# Mutating a minibinder along a strand of a DUF3737 protein

A leucine lies in the last strand of the DUF3737 family protein from *Lacticaseibacillus paracasei*, where both a strand and a helix of a 68-residue minibinder meet it. The structures and outcomes that follow are all computed predictions, not measurements.

Target sequence, possibly a single domain of the protein: MVTYNNRFFHGERPLFGQKHATIIGTTFGKGESPLKKCRHIKLNQSTFQCKYPLWFSQHIAVSNTIFETMARSGIWYTVDIAISDSAIQAPKTFRRNQDIRLKNVHFSDASESLWNCDHISLDHVQASGNYFGMNSTNIVADYLDLIGD

Starting binder: MSRIRFRARIDDAGPIVLESIERLGDNTYRVVFRDGDRVVTAIAESPEPISAEEMVARTRRVLRRNFG

That leucine is L146. The binder's first strand runs antiparallel to this stretch of the target, with S2, I4, F6, A8 and I10 making backbone hydrogen bonds to target G148, L146, L144, A141 and I139, respectively. Binder R3 and R7 form salt bridges with target D145 and D142. Alongside, helix residues R65, N66 and F67 meet the target loop around F132. Each variant is built on the current lead, initially the starting binder, and compared with it.

## N66H

Binder N66, near the end of the helix, hydrogen-bonds to the backbone of target Y131 and F132 and rests against F132 and L146. With histidine here, predicted affinity is lower, and the lead is unchanged. The variant has no reliable modelled pose. Asparagine's compact amide may fit the loop backbone in a way that a ring reproduces imperfectly.

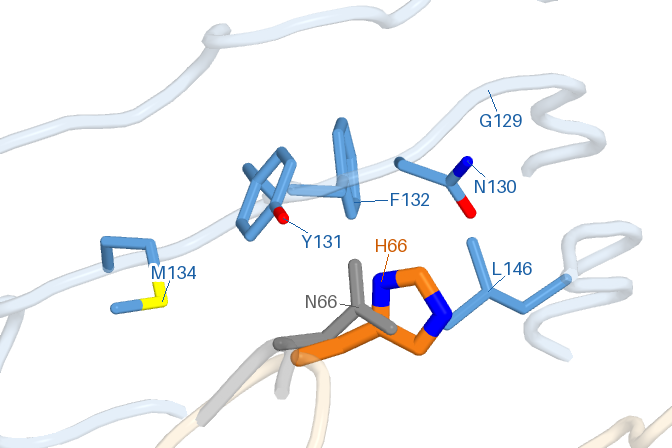
N66H beside target Y131, F132 and L146, with the old side chain in gray, the new one in orange and target residues in blue. The close-ups each come from a single predicted structure, whose polar contacts are dashed; a bond that most other predictions lack is treated as absent in the text.

## R65H

The neighboring binder residue, R65, lies against target N130 and Y131 and hydrogen-bonds to Y131. Histidine is predicted to weaken binding, so arginine stays. No dependable pose emerges, but histidine is shorter and mostly uncharged, and probably cannot match arginine's reach along the loop.

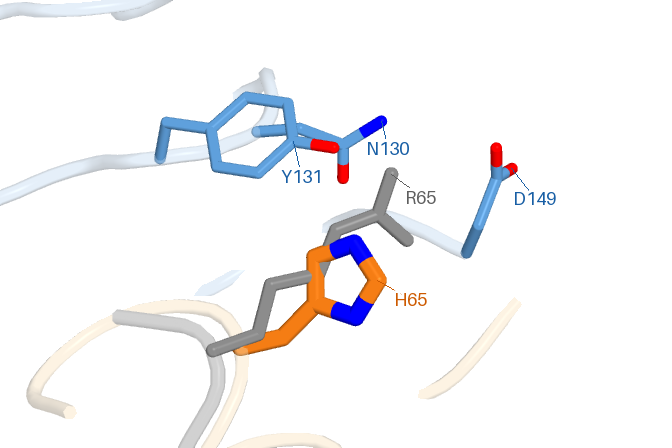
R65H with target N130, Y131 and D149.

## R65A

Alanine cuts the same arginine, with its contacts to target N130 and Y131, back to a methyl group. This variant also ranks lower and is dropped. Its placement is again uncertain. Together, the two substitutions suggest that the position benefits from a long side chain able to donate hydrogen bonds.

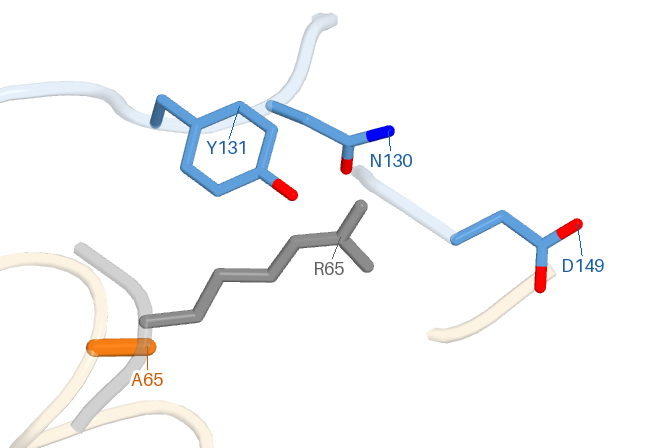
R65A with target N130, Y131 and D149.

## M1Y/R5K

Binder M1, just ahead of the strand, touches target G148. R5, within the strand, lies against Y143 and D145 and hydrogen-bonds to Y143. When both are changed, predicted affinity increases, and the double variant becomes the current lead.

Y1 now rests on target I147. K5 keeps both packing partners without the hydrogen bond, while binder F67 loses touch with L146. The tyrosine ring may offer a useful nonpolar surface, and lysine preserves the positive charge near D145, but the gain cannot be assigned to either mutation alone.

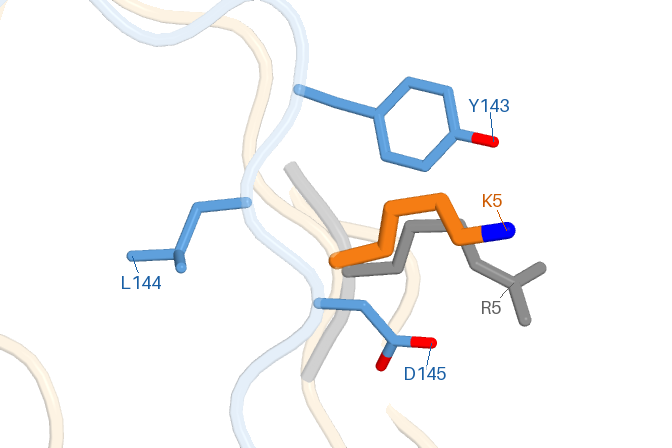
R5K with target Y143, L144 and D145.

## F6E

In the middle of the binder strand, F6 pairs with the backbone of target L144 and sets its ring against L146. Glutamate is predicted to be very harmful, and F6 is retained. The complex cannot be modelled with confidence. A likely reason is that a carboxylate gives up favorable contact with water when pressed against leucine and gains little in return.

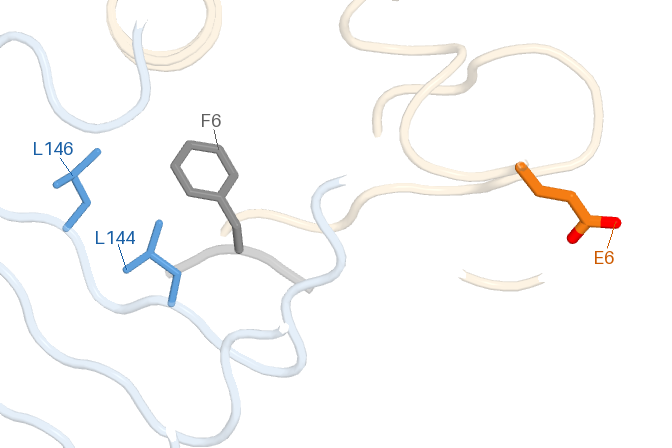
F6E near target L144 and L146, with the variant overlaid on the earlier design's pose.

## I4W

Binder I4 meets the target through a backbone hydrogen bond with L146. Tryptophan in its place makes predicted affinity much higher, and the mutation joins the current lead.

W4 makes the same backbone bond, and binder K5 no longer touches D145, so the contacts do not explain the gain. The large ring may steady the strand by packing within the binder, though this is conjecture.

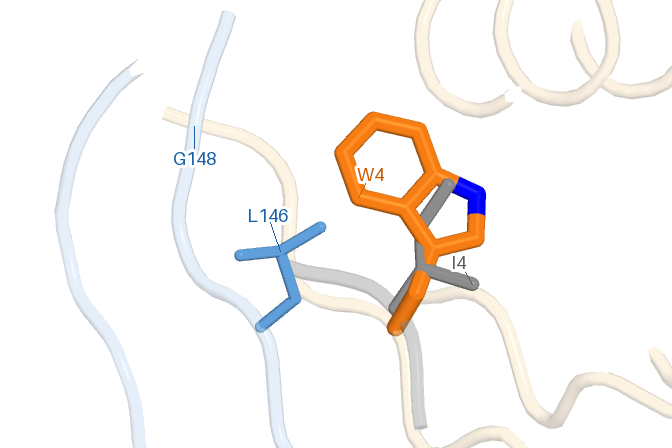
I4W with target L146 and G148.

## S2R

At the start of the binder strand, S2 forms a backbone hydrogen bond with target G148. Predicted affinity decreases sharply with arginine, and serine stays.

R2 preserves that bond. Farther away, binder D11 gains contacts with target T137 and N138, including a hydrogen bond to the N138 backbone, while F67 loses I139. These shifts might reflect a less favorable seating of the binder, but they offer no clear cause for so large a loss.

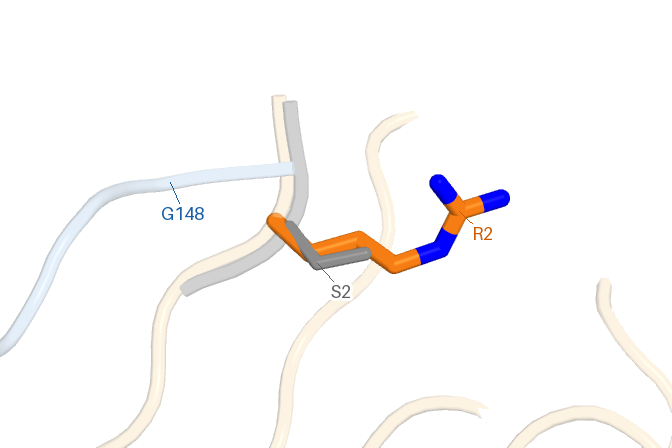
S2R beside target G148.

## A8L

Binder A8 pairs with the backbone of target A141, without any steady packing by its methyl group. Leucine is predicted to strengthen binding and is carried forward.

L8 keeps the backbone bond and reaches target I139, V140 and A141, and binder Y1 picks up a contact with D149. The longer side chain plausibly covers a nonpolar patch that alanine leaves open, adding hydrophobic contact while preserving the strand pairing.

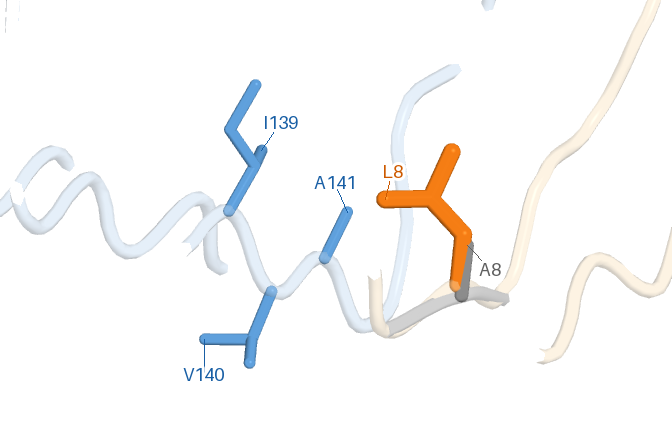
A8L with target I139, V140 and A141.

## G14L

G14 sits in the binder loop after the first strand and has no persistent contact with the target. The leucine variant ranks higher and becomes the current lead.

L14 makes no lasting contact either, and binder I10 loses a backbone hydrogen bond it had formed with target N138. The interface therefore does not account for the result. Replacing a flexible glycine may help by restricting the loop's conformations.

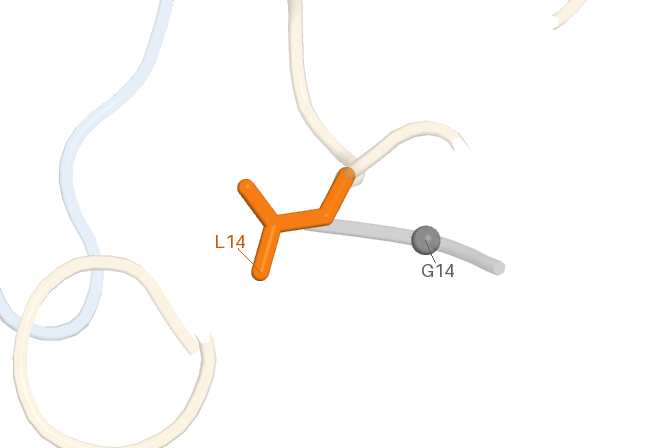
G14L, with the old binder overlaid on the new pose and no target residue near enough to draw.

## F67H

From the end of the binder helix, F67 rests against target I139 and L144. Histidine makes predicted affinity much lower, so the lead keeps phenylalanine. The variant's position on the target is unresolved. A smaller ring bearing two nitrogens is probably a poor partner for these aliphatic side chains.

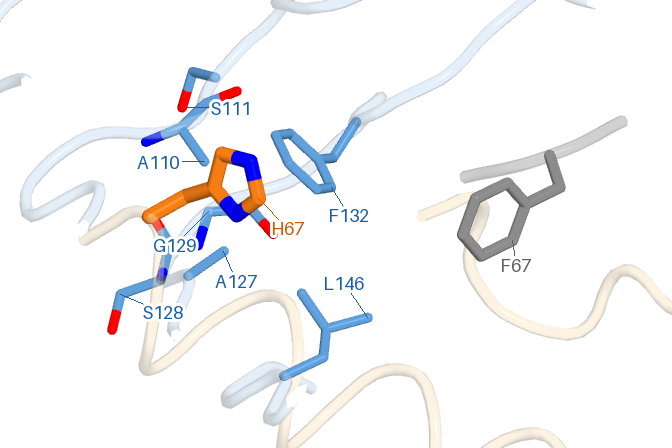
F67H near target G129, F132 and L146, with the variant overlaid on the earlier design's pose.

## F6Y

In the current lead, binder F6 touches target L144 and L146 and pairs with the L144 backbone. Tyrosine adds only a hydroxyl group. It is predicted to weaken binding greatly and is not kept.

Y6 makes backbone bonds with both Y143 and L144 and still touches L146, but no longer packs against L144. Binder K5 loses Y143, and L8 loses I139 and V140. Although I10 regains its bond to N138 and F67 reaches G133, accommodating the hydroxyl appears to disturb packing along the strand. As with glutamate, a polar group seems ill suited to this spot.

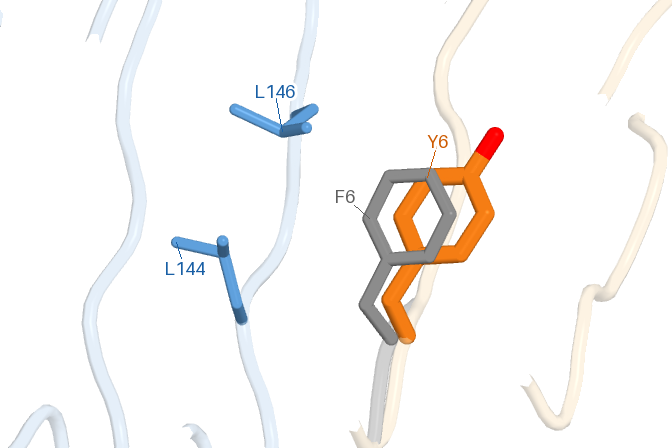
F6Y with target L144 and L146.

## F67Y

The same hydroxyl is now added to binder F67, the ring that contacts target I139 and L144. This mutation is predicted to be very harmful, leaving the lead as it is. No trustworthy pose is obtained. Since both a smaller and a larger polar ring fare badly, the likeliest inference is that this site favors a wholly nonpolar side chain.

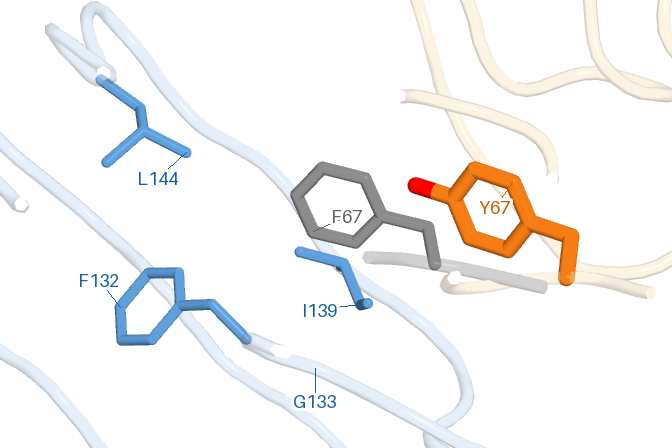
F67Y near target F132, G133, I139 and L144, with the variant overlaid on the earlier design's pose.

## N66F

Binder N66 still hydrogen-bonds to the backbone of target Y131 and F132 and touches F132, and its own backbone now bonds to G133 and M134. With phenylalanine, predicted affinity decreases, so asparagine remains.

F66 lies against N130, F132 and L146, but of those hydrogen bonds only the one to M134 survives. Binder F6 loses its packing against L144, and R65 loses both N130 and a salt bridge it had formed with D149. Extra nonpolar contact apparently does not make up for the lost polar interactions.

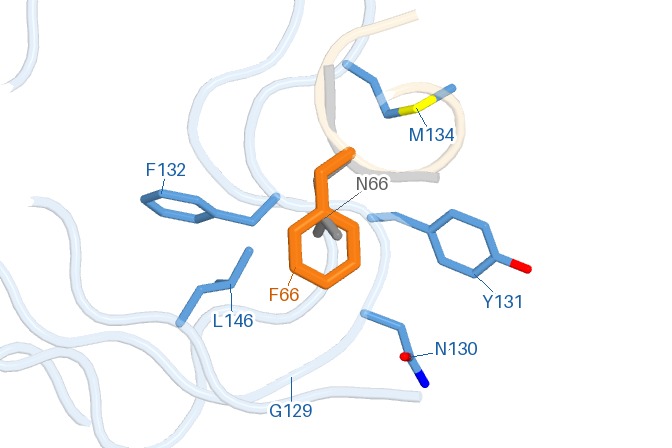
N66F with target N130, Y131, F132, M134 and L146.

## K5R/N66H

This variant restores arginine at binder position 5, where lysine touches target Y143, and puts histidine in place of N66, which bonds to the backbone from Y131 to M134. The pair is predicted to be harmless, with about the same affinity, and the current lead stands.

R5 contacts Y143 and D145 and forms a salt bridge with D145, while binder R3 loses its own bridge to that residue. H66 touches N130, F132 and L146 and keeps the bonds to F132 and M134, but not those to Y131 and G133. Elsewhere, F67 gains G133, F6 stops packing against L144, and G68 loses its bond to N135.

N66H alone ranks lower in the starting binder. Either R5 or the mutations adopted since could be offsetting that cost, and this variant cannot distinguish between them.

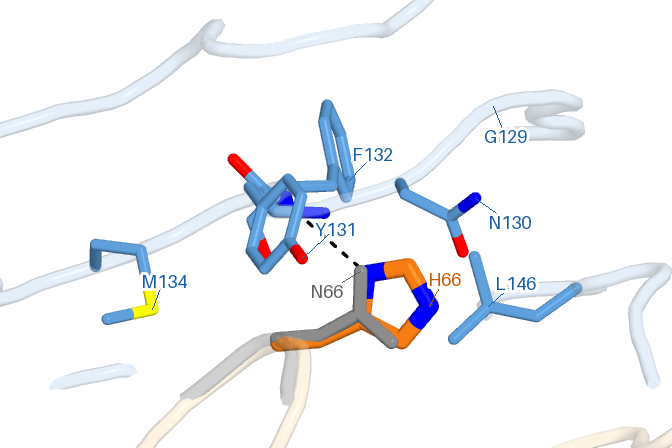
N66H with target N130, Y131, F132, M134 and L146.

## W4K

Binder W4 pairs with the backbone of target L146. Lysine makes predicted affinity far lower, and tryptophan is retained. The variant yields no convincing pose. Lysine can form the same backbone bond, so the side chain evidently matters: the order of tryptophan, isoleucine, then lysine is consistent with a need for nonpolar bulk.

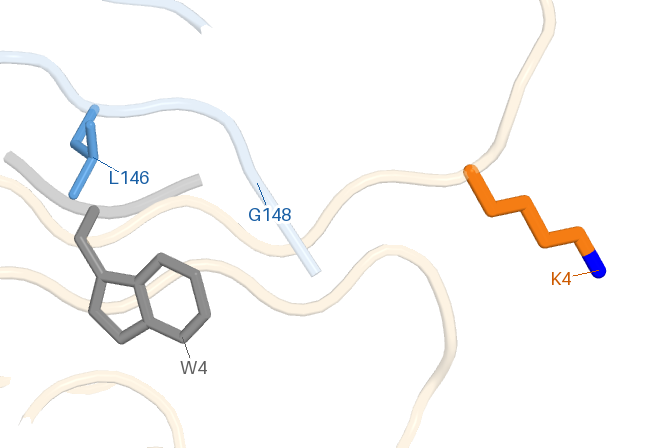
W4K near target L146 and G148, with the variant overlaid on the earlier design's pose.

## G68E

The binder's C-terminal residue, G68, makes a backbone hydrogen bond with target N135. Glutamate leaves predicted affinity essentially unchanged and is not adopted. E68 only grazes M134 and N135, and binder F67 loses contact with L144. The new carboxylate probably remains mostly in water, where it contributes little.

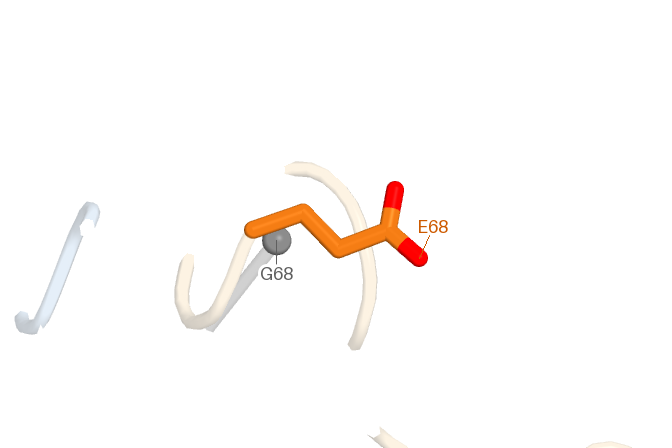
G68E, with no target residue near enough to draw.

## The resulting design

The best design carries M1Y/I4W/R5K/A8L/G14L. Its interface is modelled with confidence, and its predicted affinity is much higher than that of the starting binder.

Final binder: YSRWKFRLRIDDALPIVLESIERLGDNTYRVVFRDGDRVVTAIAESPEPISAEEMVARTRRVLRRNFG

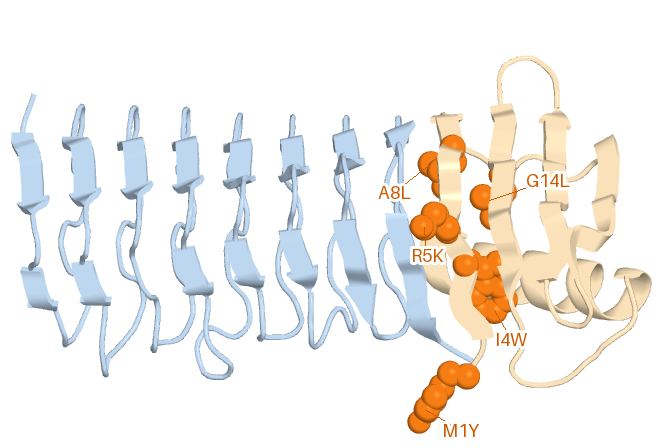
The final complex, with the target in pale blue, the binder in pale orange and the mutated side chains as orange spheres.

## What this target wants from a binder

The predictions favor a strand that pairs with the target backbone between N138 and G148 and covers nearby nonpolar residues. Binder F6 lies against target L144 and L146, L8 against I139, V140 and A141, and F67 reaches from the helix to I139 and L144. Phenylalanine is preferred at positions 6 and 67, where every polar replacement tried, even tyrosine, is predicted to be very harmful.

At the target's N130 to M134 loop, the models favor a long, positively charged arginine at binder position 65 and a compact, hydrogen-bonding asparagine at 66. Shortening the first or putting phenylalanine at the second lowers predicted affinity, and histidine at 66 is at best tolerated. Binder R3 and R7 complement target D145 and D142, although neither is varied here.

Tryptophan at position 4 and leucine at 14 are also favored, for reasons the contacts do not reveal, while Y1 and K5 are supported only as a pair. Positive charge is not welcome everywhere along the strand: the predictions argue strongly against arginine at position 2 and lysine at position 4.